The binder, an antibody Fv, covers a patch of helices and loops on a bacterial DUF1858 domain-containing protein. On this surface, a helix rich in charged side chains lies beside a loop bearing leucine and phenylalanine.

Target sequence: MTVLEVIHRHRKTETVFRKYDEQAGVCICCQALFETLEEVAGKYNLSLEGLLLELEAVASPVHPV

Starting antibody: VH: QVQLVQSGAEVKKPGSSVKVSCKASGYISDDGVYSWVRQAPGQGLEYLGYIVPYFGVTNYNEKFKGRVTITADKSTSTAYMELSSLRSEDTAVYYCARTEMDVETDEEINVWGQGTMVTVSS VL: DVVMTQSPLSLPVTLGQPASISCRSSQSLLNSDGYNRLNWFQQRPGQSPRRLIYKGSNRASGVPDRFSGSGSGTDFTLKISRVEAEDVGVYYCMQTIGKRWTFGQGTKLEIK

This is the structural model for those sequences.
């Protein structure tokens, strides 16, 4: 899934990307909206496992927004 | 159903600018992607750029070297494409298209406007 | 730029017969999420383009099941199992893997 697809499915996941913006040094949604989570983690030197865990924690089966 | 309605045909002189509008209705999400594509008479399709109004993100085909500006007005559900410093080679039909995901069906929805003929002549 | 090459450029077909259009890319379109960033569009005479296939093989809503997409990486095929009169038009592949999205040259399908 791309960043856009993740946020589209679960709007609260946007807050996770904004949290990771500080570590990445960029606005992930601005720079990598159409990139996969694997590409984002590699490009900005983020923990893919950590990113996925936080995304899953906010991505409930109920659409929160 | 999603519909895109574009502004009417334009005749322009070389060196001027044109701004084409694309009004969307019937979409199910606010994070859709608006793309602009042109087609010169008898020719294939050429990508110009996109905007994602929800994020304020744009991307442009560098071939146009900053002559293309893509904007949107979320309050009117309208995307715009402006092409400056027009040349005769810019004579084409200009299309907008919108892509969004339908969460309920897990499908991508892609819809095109009717096209806007822009003729650049001296 | 990712170069998209279609074959054939002109495709005359007898009504009711199958048709096959090839699209090759200069780079792999397979993304790390396992989806190919490849679309197929149909443009009927005098009309706007219409998407038939996205992500390499997913048929868009409202597209008849006689249309199918296959292939992965650099080689893709659009098939029409039985050509109907309404299928006349130009077919384009398009990639969205690179920064600049690009189309193939188009394949003109005609009834002979």

Numbering runs sequentially along each chain. Antibody residues are marked heavy or light, and unmarked residues belong to the target. All structures and binding outcomes here are computed rather than measured.

## Heavy D31Q

Is the heavy D31Q variant expected to bind less well than the starting antibody? Yes, much weaker binding is predicted. In CDR-H1, the aspartate lies against L4, hydrogen-bonds to H8 and forms a salt bridge with R11. Glutamine stays polar but gives up the charge, which may explain the loss, though the variant cannot be placed reliably.

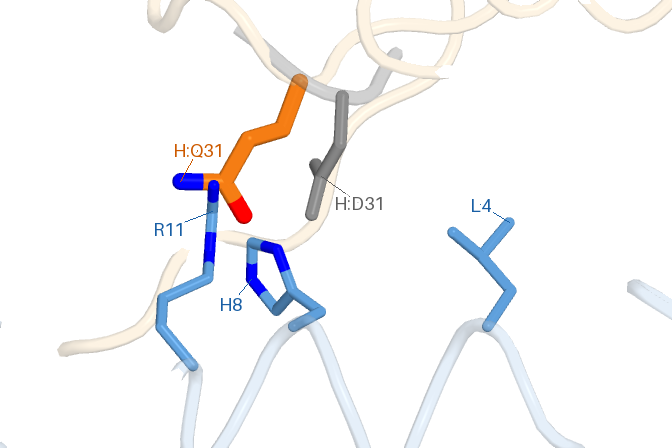
Heavy D31Q is overlaid on the earlier pose, with the old side chain gray, the new one orange and target residues L4, H8 and R11 blue. Each close-up shows one of several predicted models, with close polar atoms joined by dashes; some don't hold up in repeat predictions, and the text doesn't count them.

## Heavy F55I

Does heavy F55I reduce predicted affinity? Yes, it does. This CDR-H2 ring rests on a hydrophobic cluster of L4, I7, C29 and L33. The variant's pose is uncertain, but the smaller isoleucine probably cannot span that cluster.

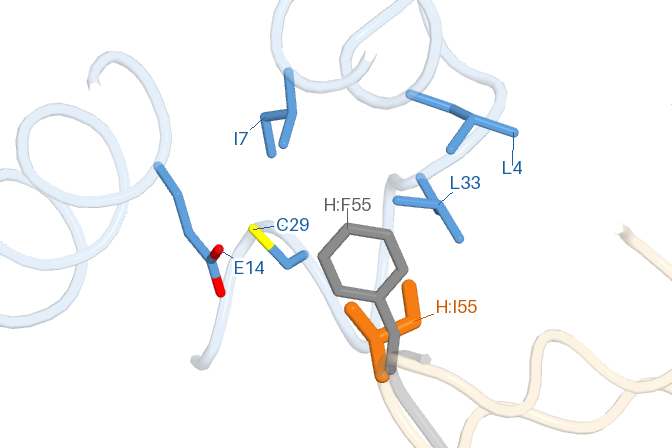
Heavy F55I is overlaid on the earlier pose near L4, I7, C29 and L33.

## Heavy Y50F

Suppose heavy Y50F were present. Would the antibody become a poorer binder? Yes, a poorer one is predicted. The CDR-H2 tyrosine packs against F34. Phenylalanine keeps the ring, so that contact does not explain the loss, and no dependable pose emerges.

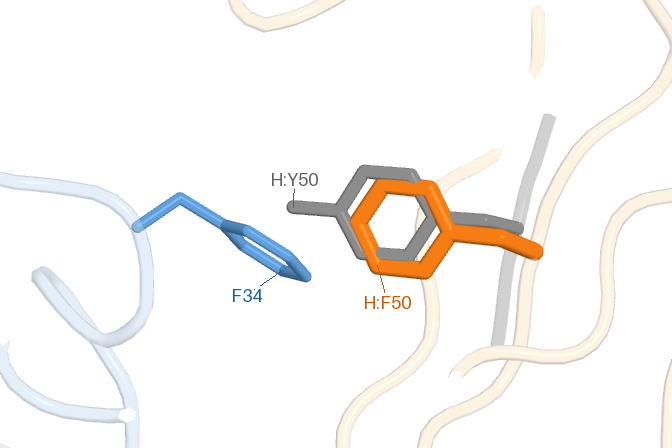
Heavy Y50F is shown beside F34.

## Heavy M101N

Does heavy M101N improve or worsen modelled binding? It worsens it greatly. The CDR-H3 methionine lies along E5, H8 and R9, and its backbone hydrogen-bonds to H8. Short, polar asparagine likely forfeits that packing, although its placement is unresolved.

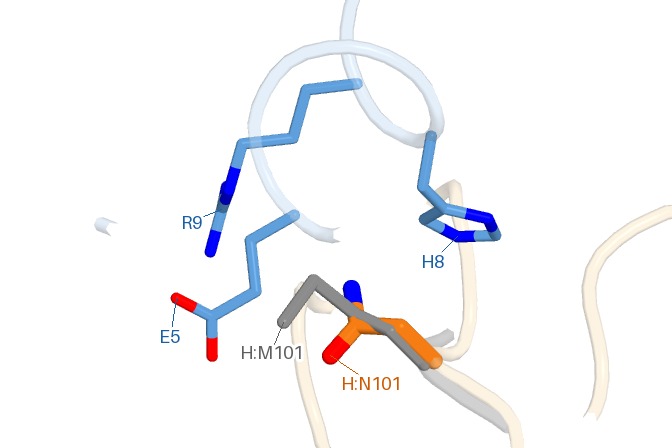
Heavy M101N is overlaid on the earlier pose near E5, H8 and R9.

## Heavy Y54E

With heavy Y54E, does the antibody become less sticky toward the target? Yes, it is predicted to be less sticky. This CDR-H2 tyrosine hydrogen-bonds to E14. The variant has no trustworthy pose, but glutamate would plausibly repel that acidic partner.

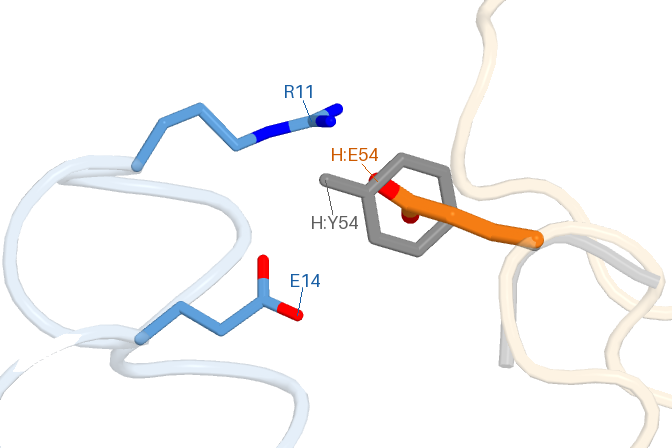
Heavy Y54E is overlaid on the earlier pose near R11 and E14.

## Heavy D31L

Would heavy D31L disrupt binding? No, it greatly enhances predicted binding, and this variant becomes the current lead. Leucine gives up the aspartate's salt bridge, hydrogen bond and L4 contact, and nestles against I7, H8 and R11. Nearby, heavy S29 gains a hydrogen bond to H8 and heavy Y54 settles against E14, while heavy F55 leaves L4. Nonpolar packing seems worth more here than charge pairing.

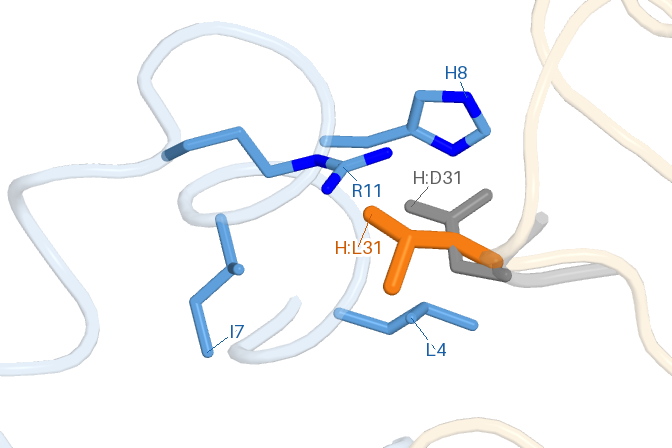
Heavy D31L is shown with L4, I7, H8 and R11.

## Heavy Y54F

Is the heavy Y54F variant predicted to bind less well than the current lead? Yes, far weaker binding is expected. Tyrosine both touches E14 and hydrogen-bonds to it. The new pose is uncertain, but neither phenylalanine nor the earlier glutamate offers a hydroxyl, suggesting that this donor matters.

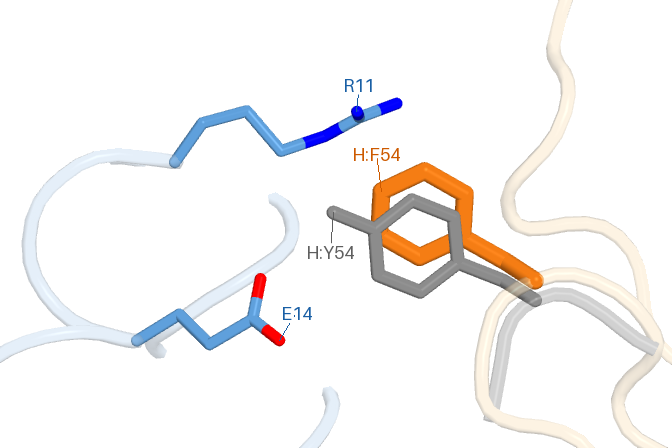
Heavy Y54F is overlaid on the earlier pose near R11 and E14.

## Heavy V57Y

Does heavy V57Y reduce modelled affinity? Yes, a reduction is predicted. The CDR-H2 valine sits against C30 and L33. Tyrosine keeps both contacts and reaches F34, which light W101 now also meets. The added contacts leave the decline unexplained.

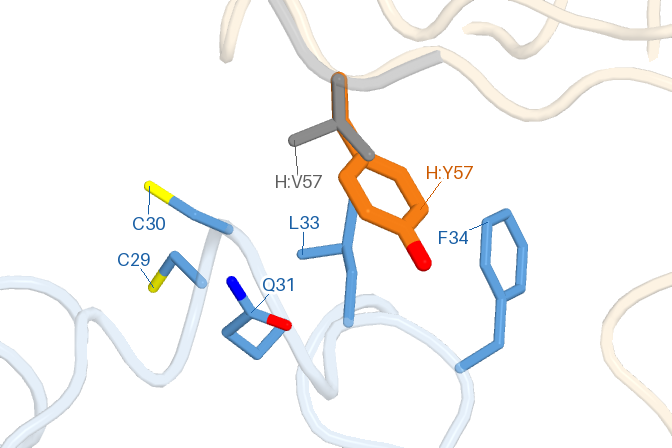
Heavy V57Y is shown with C30, L33 and F34.

## Light N31M

Suppose light N31M were present. Would the antibody become a poorer binder? No, a better one is predicted, and the swap joins the current lead. The CDR-L1 asparagine only grazes T36 and E39. Methionine packs against T36, perhaps favoring its methyl group, and light W101 gains contact with F34.

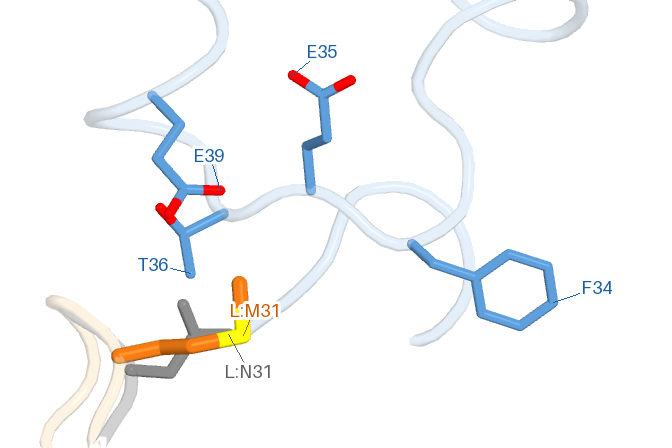
Light N31M is shown with F34, E35, T36 and E39.

## Heavy L31N

Does heavy L31N improve or worsen predicted binding? It worsens it sharply. Asparagine is close to leucine in size, but its polar amide is probably a poor substitute against I7, H8 and R11. The variant yields no reliable pose.

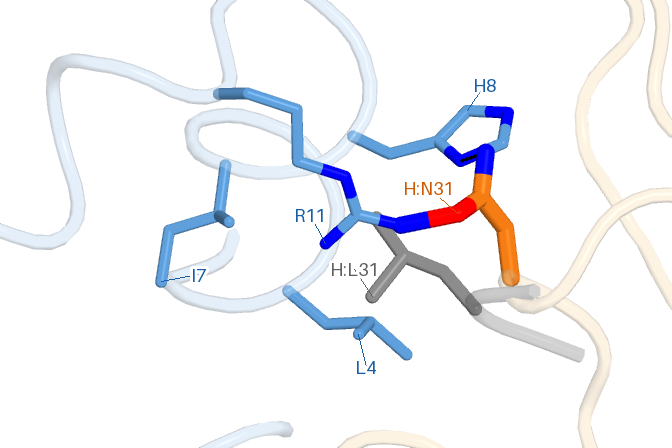
Heavy L31N is shown with L4, I7, H8 and R11.

## Heavy L31E

With heavy L31E, does the antibody become less sticky? Yes, it is expected to be far less sticky. Glutamate hydrogen-bonds to H8 and forms a salt bridge with R11, yet loses leucine's packing against I7 and H8. Polar bonds again appear unable to make up for a hydrophobic fit.

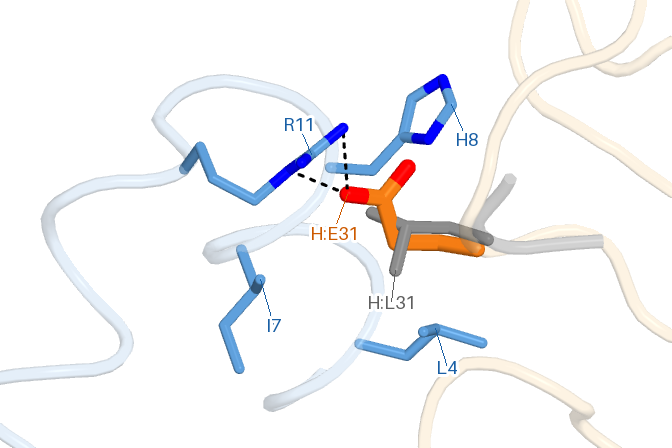
Heavy L31E is shown with L4, I7, H8 and R11.

## Light K55I

Would light K55I disrupt binding? Yes, severe disruption is predicted. The CDR-L2 lysine forms a salt bridge with E5, whereas isoleucine makes no lasting target contact. The positive charge may matter all the more because acidic heavy E108 and light D33 also lie near E5.

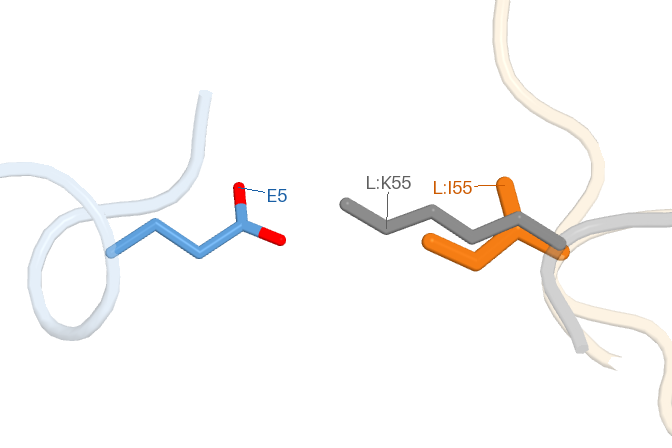
Light K55I is shown beside E5.

## Heavy M101T

Would the heavy M101T variant be expected to bind less well than the current lead? Yes, weaker binding is predicted. Threonine preserves the backbone hydrogen bond to H8 but loses the packing along E5, H8 and R9. As with asparagine, the side chain seems too short.

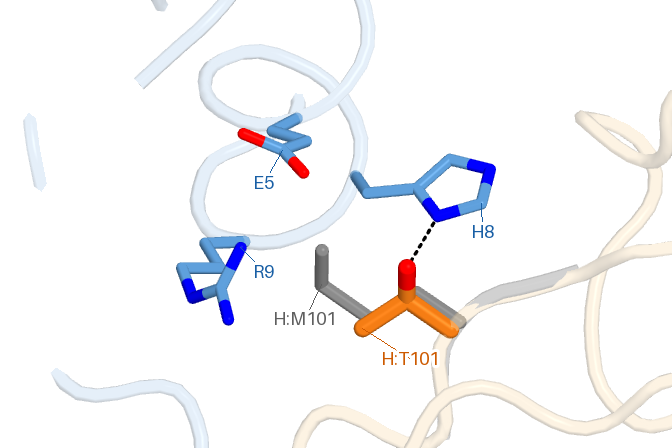
Heavy M101T is shown with E5, H8 and R9.

## Light K55Y

Does light K55Y reduce computed affinity? Yes, it lowers it. Tyrosine replaces the salt bridge to E5 with a hydrogen bond. Keeping a polar link may be why it costs less than isoleucine does.

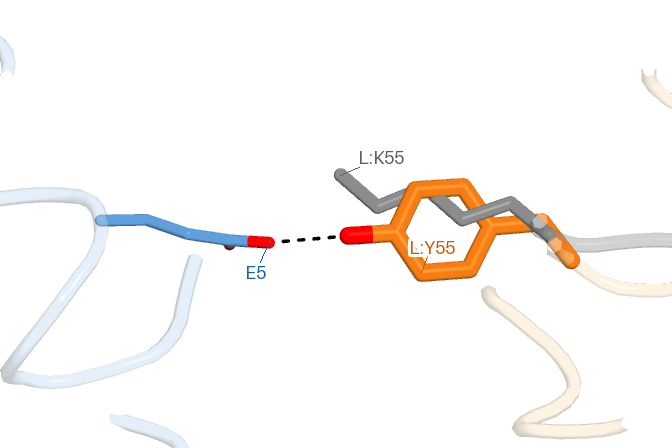
Light K55Y is shown beside E5.

## Heavy Y50V

Suppose heavy Y50V were present. Would the antibody become a poorer binder? Yes, a poorer one is expected. Valine loses the tyrosine's contact with F34, and light W101 loses its own. Reach probably matters, though the phenylalanine variant suggests that a ring alone is not enough.

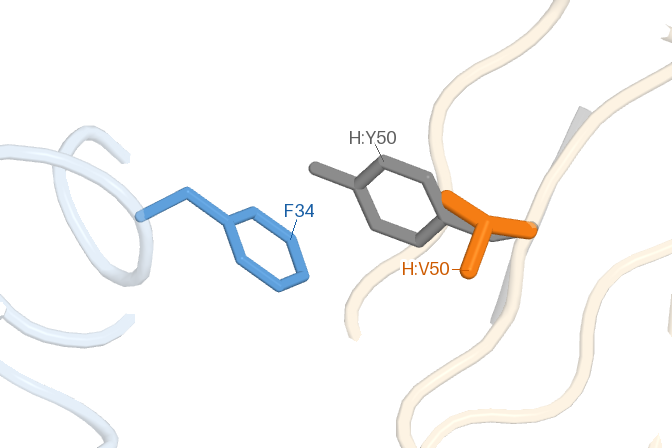
Heavy Y50V is shown beside F34.

## Light K99G

Does light K99G improve or worsen modelled binding? It improves it, and the swap is carried forward. The CDR-L3 lysine has no stable partner on the target. Glycine merely brushes F34, and light W101 loses contact with that ring. These contacts do not explain the gain, though glycine might let the loop relax.

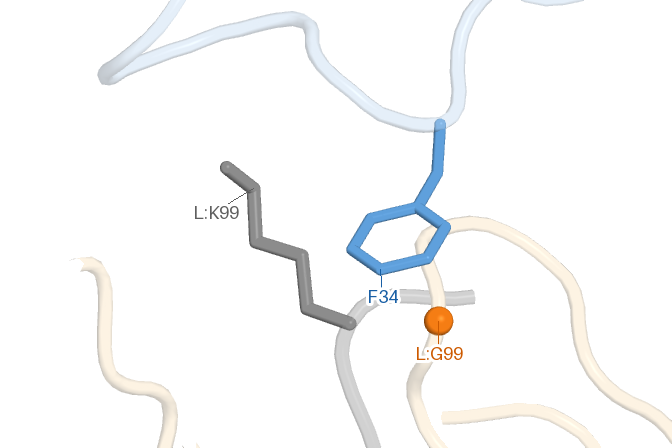
Light K99G is shown beside F34, with the earlier antibody overlaid on the new pose.

## Heavy V57E

With heavy V57E, does the antibody become less sticky? Yes, less sticky is the prediction. Glutamate touches C30 and L33 just as valine does, so the contacts offer no clear cause. Since tyrosine also falls short, this spot may prefer a compact, nonpolar side chain.

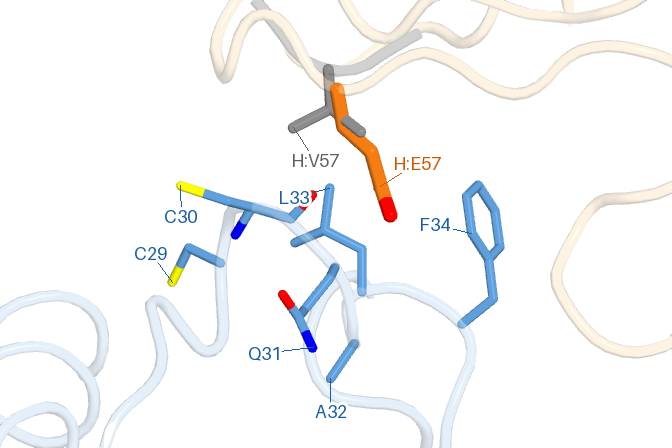
Heavy V57E is shown with C30, L33 and their neighbors.

## What the target wants

The best design combines heavy D31L with light N31M/K99G and is predicted to bind far better than the start, with a confidently modelled interface.

Final antibody: VH: QVQLVQSGAEVKKPGSSVKVSCKASGYISDLGVYSWVRQAPGQGLEYLGYIVPYFGVTNYNEKFKGRVTITADKSTSTAYMELSSLRSEDTAVYYCARTEMDVETDEEINVWGQGTMVTVSS VL: DVVMTQSPLSLPVTLGQPASISCRSSQSLLMSDGYNRLNWFQQRPGQSPRRLIYKGSNRASGVPDRFSGSGSGTDFTLKISRVEAEDVGVYYCMQTIGGRWTFGQGTKLEIK

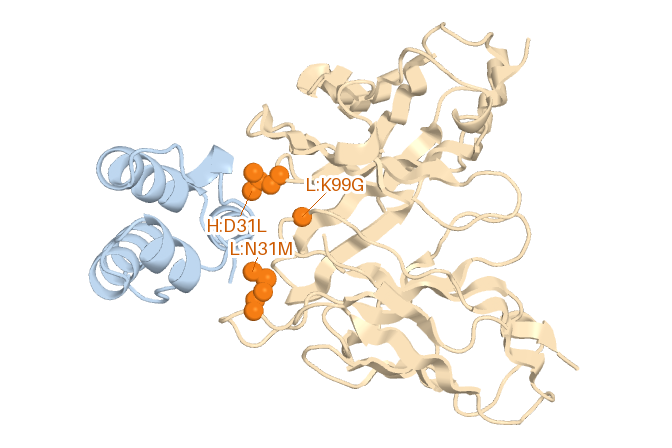
The final complex shows the target in pale blue and the antibody in pale orange, with side chains that differ from the start as orange spheres.

Along the charged helix, the predictions favor nonpolar packing: leucine at heavy 31 against I7, H8 and R11, and a long methionine at heavy 101 across E5, H8 and R9. They also favor specific polar partners for the helix's glutamates, namely the tyrosine hydroxyl at heavy 54 for E14 and the positive lysine at light 55 for E5.

Around C29, C30, L33 and F34, they favor phenylalanine at heavy 55, compact valine at heavy 57 and tyrosine at heavy 50. Methionine suits light 31 beside T36, and glycine is preferred to lysine at light 99.

The predictions weigh against polar or acidic residues at heavy 31, even those that pair with R11. They likewise discourage smaller side chains at heavy 50, 55 or 101, bulk or negative charge at heavy 57, and removing either the heavy 54 hydroxyl or the light 55 charge.